The target is the bacterial glutamate mutase sigma subunit, with the sequence: MSSKGTLVLGVIGADIHNIGITILASALRASGFNVVSLGILVSQEEFVKAAIETAADAILVSSLCGHGELDCPGLREKCTEAGIGNILLYVGGNVVVGKQDWEPVAGKFAAMGYDRAYPPGATPQRVIEDLTADLSARVEARA

The starting antibody Fv, numbered sequentially along each chain, is: VH: QVQLQESGPGLVKPSQTLSLTCSFSGFSAKSGLLGIGWIRQPSGKGLEWLAYIWWDDEKDYNPSLKSRLTISKDTSKNQVSLKITSVTAADTAVYFCARAYRRYVVYWGQGTLVTVSS VL: DIQMTQSTSSLSASVGDRVTITCRASQRIYARLAWYQQKPGKAVKLLIYYAKSLQSGVPSRFSGSGSGTDYTLTISSLQQEDFATYFCQQFYSSAPTFGQGTKLEIK

Predicted complex (target, then binder):
């Protein structure tokens, strides 16, 4: 049996913090996903290229230093232009600077085209549950 | 495999409440990206979205009609219901049940005509 | 509220023709656009989602293009069964809206 799916994971922009994505990648692999980790300092173009080359089912973006509103816009549009517009897009980490109510922040990332946005402290288990549900929904929607 | 069947009253008098039911089958995925909703089409006119209810019980309503609309789900019966209060002739339309993914419609029911007439 | 405009309400064409139907959004919708086909007596059918992705079971002569506010549906070689009304729909906002439709008729 092949993997549960192929995931591209990385830290977007100029962020050099990698501990959270390493833990997440390990948990995803242990759950049966094929994880292609791009590490840190990843551009949107690099995410898209890797997703195409690996036939990825999802792109998981981490933003750890609060620059998510600057770094994350445009990725869904680039995916669409590249022919992978239906790909799942998730974002997590410290995506905004300072303390803010999560609902408005989540709404901003949803408007950018992310299917899921996670507050700081979200567990790998929650990400795995959401991926499993959303991958099943995508298959059902195309059937 | 996927089935959506609308049930409605056919004829409703002005000022009354219009009630619609959608019976559905062939769905197994449990994700907040999936929902059931309602879209209507007055004769010779375009399509107007009314409401969605999602797997996680979140609801979206057409803001211009929100005060008159109530959508609900009974998962034990595989049914989604829509109520529209205080109907007028402007509510005369074919009403479609819709299976939605990320707010676009993957499957449409056949539609049921509702006429509002005194 | 995002308005979707299909500037052509009716279009005549012959079997074998290449047909293009346009749809314009009142603001950017980031490729969250779907195309539907409606025929009398038949269920409405999803053709295209995310502006360019073909739904399962839809013939390859259908294609979508566009970005920003301007989107098109193309039928590369029109078949008899393609005479129908075509609607675009944005799904960017929490309140999806439809274009008014373009009726494709036999010339």
């Amino acid at each position: 049996m092949s993997s549960k799916g192929t995931l591209v994971l990385g830290v977007i922009g100029a962020d050099i913090h990698n501990i959270g994505i390493t833990i997440l990648a390990s948990a995803l692999r242990a759950s049966g996903f094929n994880v292609v980790s791009l590490g840190i300092l990843v551009s949107q173009e690099e995410f898209v290229k890797a997703a195409i080359e690996t036939a990825a089912d999802a792109i998981l973006v981490s933003s750890l230093c609060g620059h998510g509103e600057l770094d994350c816009p445009g990725l869904r549009e680039k995916c669409t232009e590249a022919g992978i517009g239906n790909i799942l897009l998730y974002v997590g980490g410290n995506v905004v600077v300072g303390k803010q109510d999560w609902e408005p922040v989540a709404g901003k990332f949803a408007a950018m085209g992310y299917d899921r946005a996670y507050p700081p402290g979200a567990t790998p288990q929650r990400v795995i549950e959401d991926l499993t549900a959303d991958l099943s929904a995508r298959v059902e929607a195309r059937a | 495999q996927v089935q959506l069947q609308e049930s409605g009253p056919g004829l409703v008098k002005p000022s009354q409440t219009l009630s619609l039911t959608c019976s559905f089958s062939g769905f197994s995925a449990k994700s907040g990206l999936l929902g059931i909703g309602w879209i209507r089409q007055p004769s010779g006119k375009g399509l107007e979205w009314l409401a969605y209810i999602w797997w996680d019980d979140e609801k979206d309503y057409n803001p211009s009609l929100k005060s008159r609309l109530t959508i609900s789900k009974d998962t034990s019966k595989n049914q989604v219901s829509l109520k529209i209060t205080s109907v007028t002739a402007a509510d005369t339309a074919v009403y479609f049940c819709a299976r939605a993914y990320r707010r676009y419609v993957v499957y449409w029911g056949q539609g049921t005509l509702v006429t509002v007439s005194s | 509220d995002i308005q979707m405009t299909q500037s052509t309400s009716s279009l005549s064409a012959s079997v074998g023709d290449r047909v293009t139907i346009t749809c314009r959004a009142s603001q950017r919708i980031y490729a969250r656009l779907a195309w539907y086909q409606q025929k009398p007596g038949k269920a409405v059918k999803l053709l295209i989602y995310y502006a360019k992705s073909l739904q399962s079971g839809v013939p390859s002569r259908f294609s979508g293009s566009g970005s920003g506010t301007d989107y098109t549906l193309t039928i590369s070689s029109l078949q008899q069964e393609d005479f129908a009304t075509y609607f675009c729909q944005q799904f960017y906002s929490s309140a999806p809206t439809f274009g008014q439709g373009t009726k494709l008729e036999i010339k």

All structures and binding effects described here are model predictions, and experiments might show otherwise.

## Candidate 1: heavy 33 and light 31

Incorporating heavy p.Leu33His/light p.Ala31Thr is predicted to reduce affinity sharply relative to the starting design, which remains the current lead. Originally, heavy Leu33 rests against target Asp134 and light Ala31 against target Thr80. The variant cannot be placed reliably on the target, so its contacts are unknown. Histidine replaces an aliphatic side chain with a polar ring, and threonine adds bulk and a hydroxyl. Either could disturb a close fit, and this candidate does not separate them.

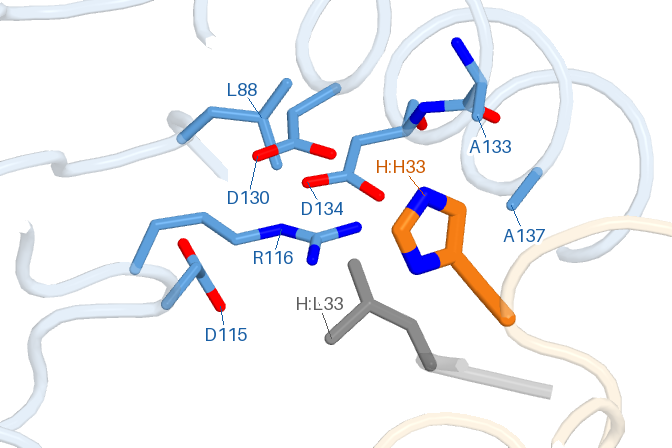
Heavy p.Leu33His is overlaid on the earlier pose near target Asp115, Arg116 and Asp134, with the old side chain gray, the new one orange and target residues blue. Only one of the repeated predictions is pictured each time, with dashes for its possible hydrogen bonds; the text counts only contacts that most of the models share.

## Candidate 2: heavy 29, 33 and 102

Predicted binding strength for the heavy p.Ala29Glu/p.Leu33Asn/p.Arg102Thr variant is far lower than for the current lead, and the substitutions are discarded. In the lead, heavy Ala29 lies against target Ser136, Ala137 and Glu140, while heavy Arg102 forms a salt bridge with target Asp115 and hydrogen bonds with target Asn86. No dependable complex emerges for the variant. Glutamate may be repelled by target Glu140, asparagine may pack less well than heavy Leu33, and threonine lacks arginine's reach and charge, but their individual costs are unresolved.

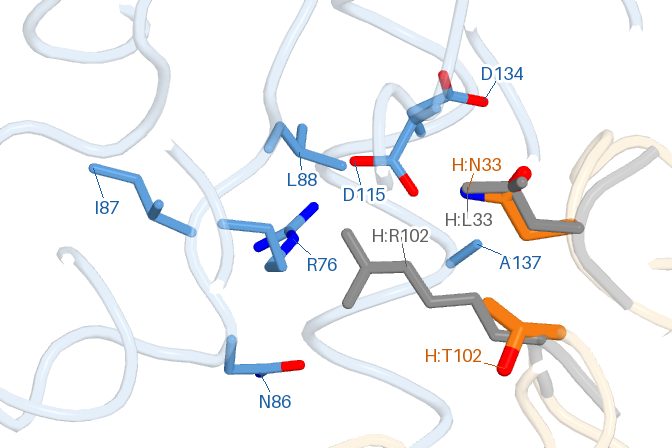
Heavy p.Leu33Asn/p.Arg102Thr is overlaid on the earlier pose near target Asn86, Asp115 and Asp134.

## Candidate 3: heavy 32

With heavy p.Gly32Ser, computed binding comes out about equal to that of the current lead, which stays in place. The glycine has no steady contact with the target, whereas the serine forms a hydrogen bond with target Arg116. Elsewhere, light Tyr92 loses its packing against target Ala111. These changes may offset one another, or the new bond may gain little over the bonds to water that it replaces.

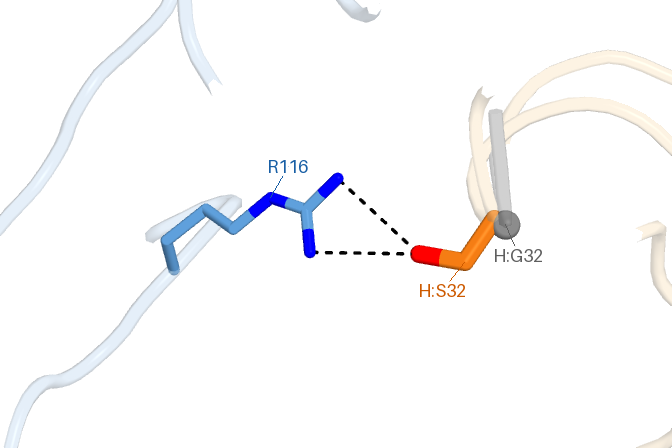
Heavy p.Gly32Ser is shown with target Arg116.

## Candidate 4: heavy 32, light 31 and 52

Introducing heavy p.Gly32Ser/light p.Ala31Thr/light p.Lys52Asn into the binder raises its predicted affinity, and this candidate becomes the current lead. Heavy Ser32 again bonds to target Arg116. Light Thr31 retains alanine's packing against target Thr80 and adds a hydrogen bond to it. Light Lys52 only grazes target Thr80 and Glu81, but the shorter asparagine bonds to the backbone of that threonine. In addition, heavy Ser28 gains a hydrogen bond to target Glu140, and light Tyr30 settles against target Glu77.

Since the serine alone makes little difference, the gain plausibly involves the small polar light-chain residues around target Thr80, although neither is isolated. The tolerance of light Thr31 here also suggests that heavy His33 is the liability in candidate 1.

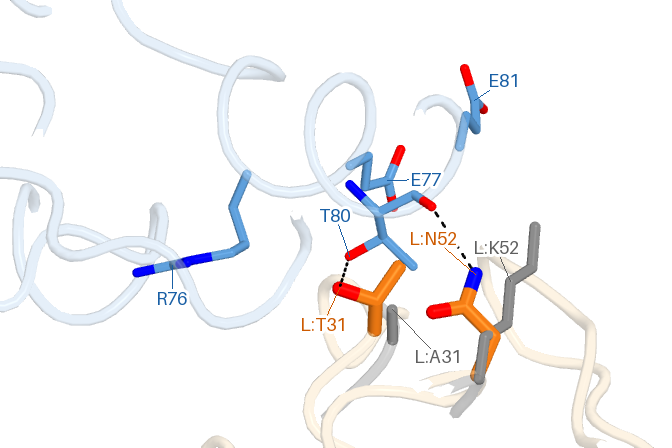
Light p.Ala31Thr/p.Lys52Asn is shown with target Arg76, Glu77, Thr80 and Glu81.

## Candidate 5: light 51

The light p.Ala51Thr variant is predicted to bind more strongly and takes over as the current lead. This position lies in CDR-L2 at the edge of the interface, where alanine and threonine alike only brush target Thr80. The contacts therefore do not explain the gain. A β-branched side chain might steady the loop carrying light Tyr50 and Asn52, but this is conjecture.

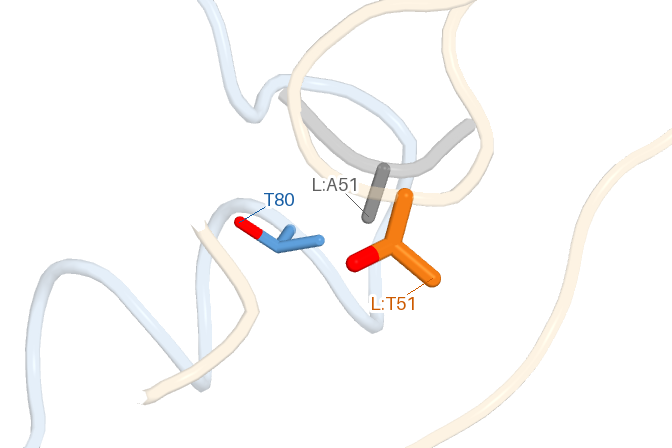
Light p.Ala51Thr is shown with target Thr80.

## Candidate 6: heavy 57

Heavy p.Asp57Gly, when placed in the current lead, leaves modelled binding about where it was and is not retained. Neither residue at this CDR-H2 position engages the target consistently. Removing a charge and loosening the backbone away from the contact surface appear to matter little here.

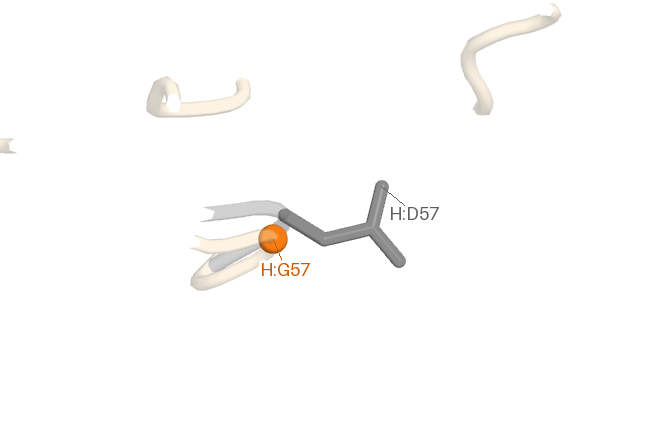
Heavy p.Asp57Gly is shown with no target residue close enough to draw.

## Candidate 7: heavy 56, light 31 and 95

Incorporating heavy p.Asp56Gly/light p.Thr31Ser/light p.Ala95Pro is expected to reduce affinity, so the current lead stands. Light Ser31 still lies against target Thr80, as the threonine does, though with one methyl group fewer. Heavy position 56 in CDR-H2 and light position 95 in CDR-L3 make no lasting target contact before or after. The loss could reflect thinner packing or the effects of glycine and proline on loop shape, but the contacts offer no clear cause.

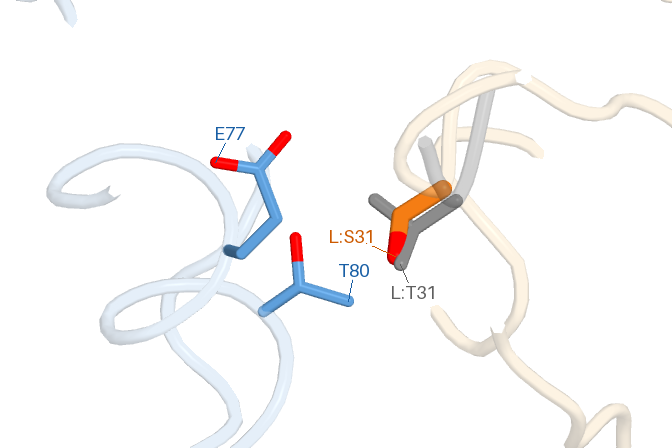
Light p.Thr31Ser is shown with target Glu77 and Thr80.

## Candidate 8: heavy 33, 101 and 102

Modelled binding strength for the heavy p.Leu33Lys/p.Tyr101Glu/p.Arg102Ala variant falls far below that of the current lead, which is kept. In the lead, heavy Leu33 touches target Asp115 and Asp134, heavy Tyr101 covers Ala137, Arg138 and Ala141 on a target helix, and heavy Arg102 pairs with target Asp115. The variant has no trustworthy binding orientation. Lysine near aspartates and glutamate near an arginine might look complementary, but any such attraction apparently fails to compensate for removing the leucine, the aromatic ring and the binder's arginine together.

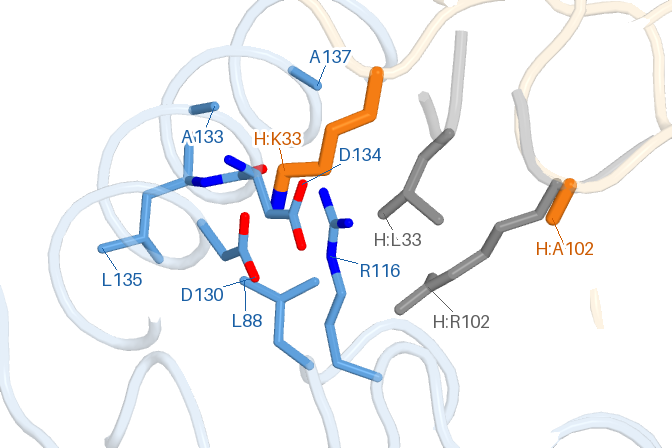
Heavy p.Leu33Lys/p.Arg102Ala is overlaid on the earlier pose near target Leu88, Arg116 and Asp134.

## Candidate 9: heavy 102

With heavy p.Arg102Ala alone, predicted binding comes out far weaker than for the current lead, and the arginine is retained. This CDR-H3 residue combines its salt bridge to target Asp115 with hydrogen bonds to the target's Asn86 side chain and Asn86 and Ile87 backbone. An alanine side chain can supply none of these, and the variant cannot be positioned with confidence. The network thus appears to anchor the complex despite the like charge of nearby target Arg76. Its removal could suffice to explain candidates 2 and 8, without showing that their other substitutions are harmless.

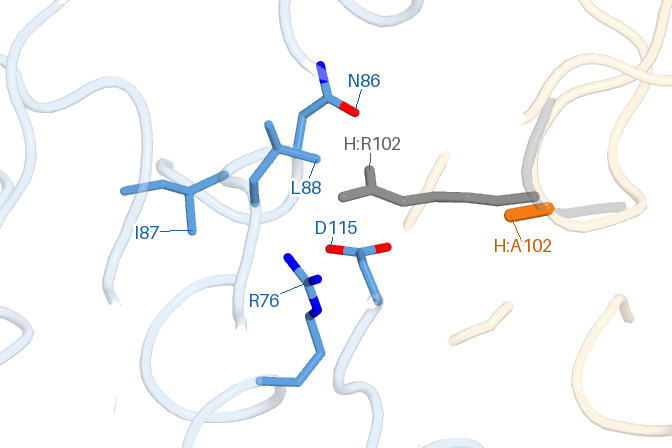
Heavy p.Arg102Ala is overlaid on the earlier pose near target Arg76, Asn86, Ile87 and Asp115.

## Candidate 10: heavy 29

Introducing heavy p.Ala29Ser into the binder keeps its computed affinity near that of the current lead, and the substitution is not adopted. Serine preserves alanine's packing against target Ser136 and Ala137 and its backbone hydrogen bond to target Glu140. It adds hydrogen bonds to target Ser136 and Glu140 but no longer packs against the latter. The cost of stripping water from the hydroxyl may cancel the benefit of these bonds.

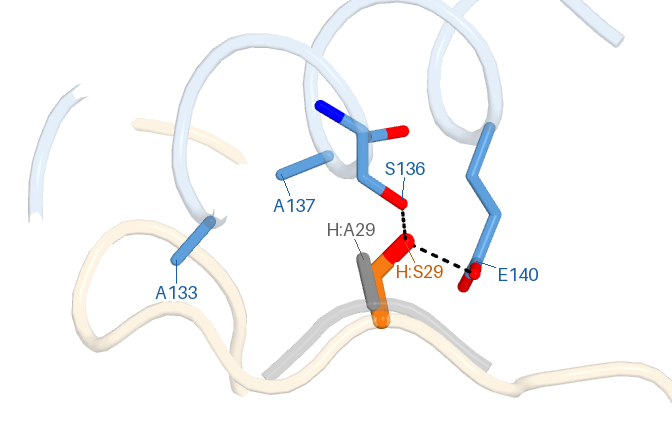
Heavy p.Ala29Ser is shown with target Ala133, Ser136, Ala137 and Glu140.

## Candidate 11: light 94 and 96

The light p.Ser94Thr/p.Pro96Val variant is expected to bind about as strongly as the current lead and is not carried forward. Both positions lie in CDR-L3, and neither holds a steady target contact in either design. This stretch of the loop seems to accommodate the pair of β-branched residues with little net effect.

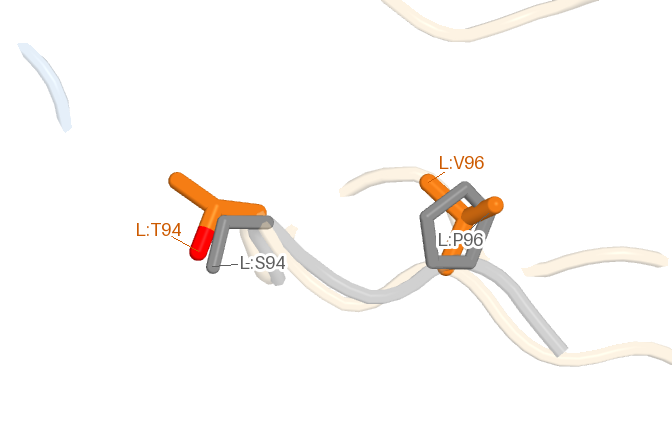
Light p.Ser94Thr/p.Pro96Val is shown with no target residue within drawing range.

## Candidate 12: light 32 and 51

Light p.Arg32Val/p.Thr51Gln, when placed in the current lead, shifts predicted binding unfavorably and is set aside. Light Arg32 forms a salt bridge with target Glu77 and hydrogen bonds to the backbone of target Ala111 and Met112, whereas valine merely skims target Arg76. Light Gln51 meets target Thr80 more fully than the threonine does, and light Tyr92 gains a bond to the backbone of target Ala111. Losing the arginine's polar network probably outweighs these additions, although removal of the beneficial light Thr51 may also contribute.

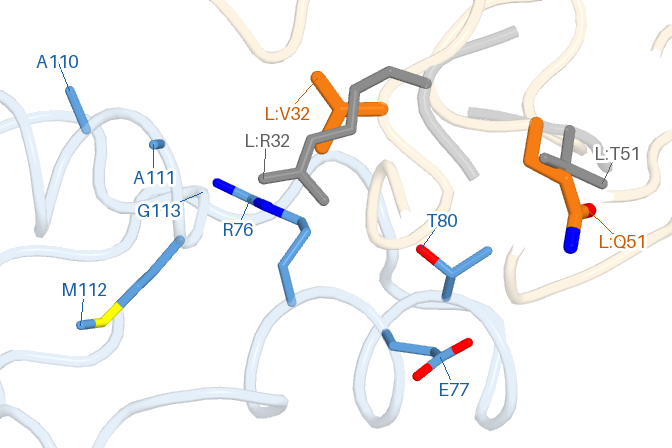
Light p.Arg32Val/p.Thr51Gln is shown with target Arg76, Glu77, Thr80, Ala111 and Met112.

## Candidate 13: heavy 33, 34 and 101

Incorporating heavy p.Leu33Glu/p.Leu34Val/p.Tyr101Pro is predicted to reduce affinity greatly, leaving the current lead unchanged. In the lead, heavy Leu34 and Tyr101 both press against target Ala137, while heavy Leu33 lies against target Asp115 and Asp134. Without a reliable complex for the variant, the causes can only be inferred. Glutamate would bring negative charge beside the aspartates, valine would shorten a packing side chain, and proline would remove the aromatic surface while constraining CDR-H3.

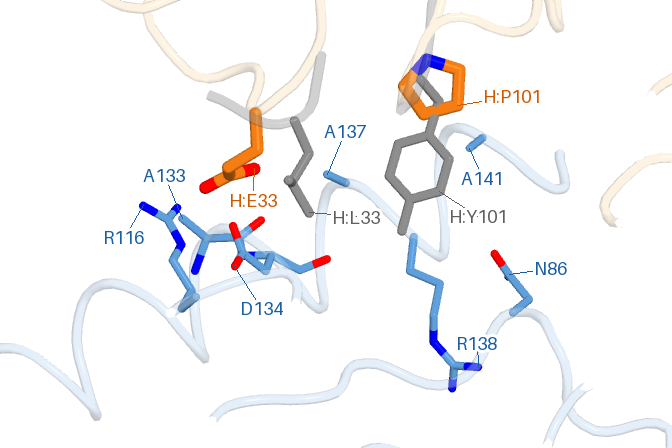
Heavy p.Leu33Glu/p.Tyr101Pro is overlaid on the earlier pose near target Asp134, Ala137, Arg138 and Ala141.

## Candidate 14: heavy 36 and light 94

Computed binding strength for the heavy p.Ile36Trp/light p.Ser94Thr variant is higher than for the current lead, which it replaces. Neither position makes a persistent target contact before or after, so direct interactions do not account for the gain. Light Thr94 also occurs in the neutral candidate 11, which points tentatively to heavy Trp36, perhaps supporting the binding loops through packing within the antibody. Neither substitution is tested alone, however.

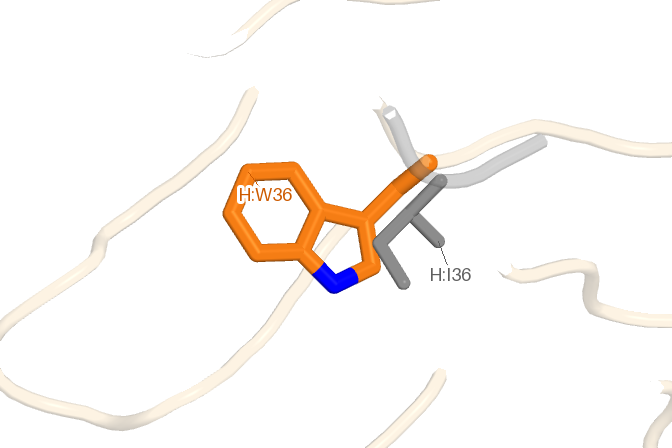
Heavy p.Ile36Trp is shown with no target residue near enough to include.

## Candidate 15: heavy 32 and light 50

With heavy p.Ser32Glu/light p.Tyr50Asn, modelled binding comes out much weaker than for the current lead, and both substitutions are dropped. In the lead, heavy Ser32 bonds to target Arg116, and light Tyr50 spreads over target Arg76, Gly85 and Asn86. The variant's placement is too uncertain to assign contacts. Asparagine is unlikely to cover the same surface as tyrosine. Glutamate could in principle pair with target Arg116, but may be too large for a site that accepts glycine and serine. Either substitution, or both, could be responsible.

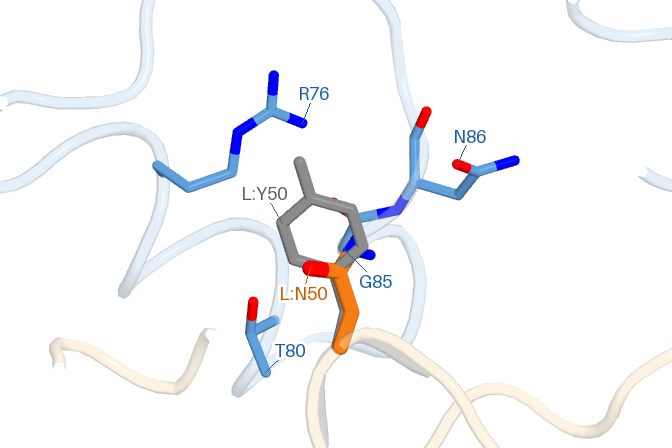
Light p.Tyr50Asn is overlaid on the earlier pose near target Arg76, Thr80, Gly85 and Asn86.

## The resulting design

The best design overall is candidate 14, with the sequence: VH: QVQLQESGPGLVKPSQTLSLTCSFSGFSAKSSLLGWGWIRQPSGKGLEWLAYIWWDDEKDYNPSLKSRLTISKDTSKNQVSLKITSVTAADTAVYFCARAYRRYVVYWGQGTLVTVSS VL: DIQMTQSTSSLSASVGDRVTITCRASQRIYTRLAWYQQKPGKAVKLLIYYTNSLQSGVPSRFSGSGSGTDYTLTISSLQQEDFATYFCQQFYSTAPTFGQGTKLEIK

It carries heavy p.Gly32Ser/p.Ile36Trp and light p.Ala31Thr/p.Ala51Thr/p.Lys52Asn/p.Ser94Thr. Its predicted binding is far stronger than that of the starting design, and its interface is modelled with confidence.

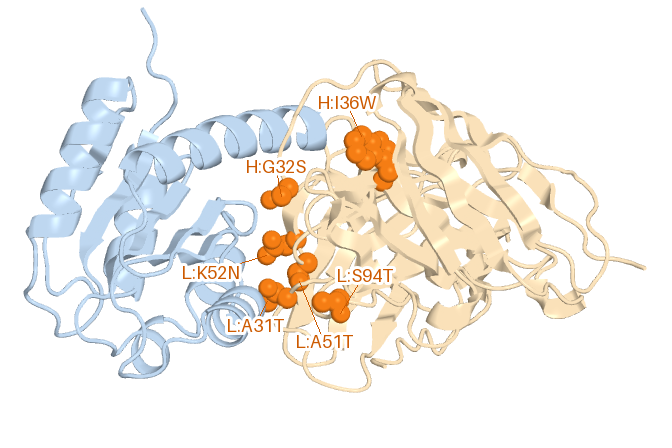
The whole final complex is shown with the target pale blue, the binder pale orange and the side chains that differ from the start as orange spheres.

## What the target favors

The predictions favor arginines that join a target carboxylate to nearby backbone groups. The clearest case is heavy Arg102, which links target Asp115 with Asn86 and Ile87. Light Arg32 appears to play a similar part at target Glu77, Ala111 and Met112.

Along the target helix that includes Ala133 to Arg142, the favored arrangement has a small residue at heavy 29, leucines at heavy 33 and 34 and an aromatic ring at heavy 101, with heavy Arg99 pairing with target Glu140. Light Tyr50 provides another broad ring against target Gly85 and Asn86. Support for the leucines and tyrosines comes from their contacts and from combined substitutions, so their individual weights remain uncertain.

Predicted gains come with modest polar residues near target Thr80, namely light Thr31, Thr51 and Asn52, and with the noncontacting pair of heavy Trp36 and light Thr94. An added hydrogen bond alone, as at heavy 29 or 32, need not help. The predictions argue against shortening heavy Arg102 and, less directly, against shortening light Arg32, removing the packing tyrosines, or placing charged residues at heavy 29, 32 and 33.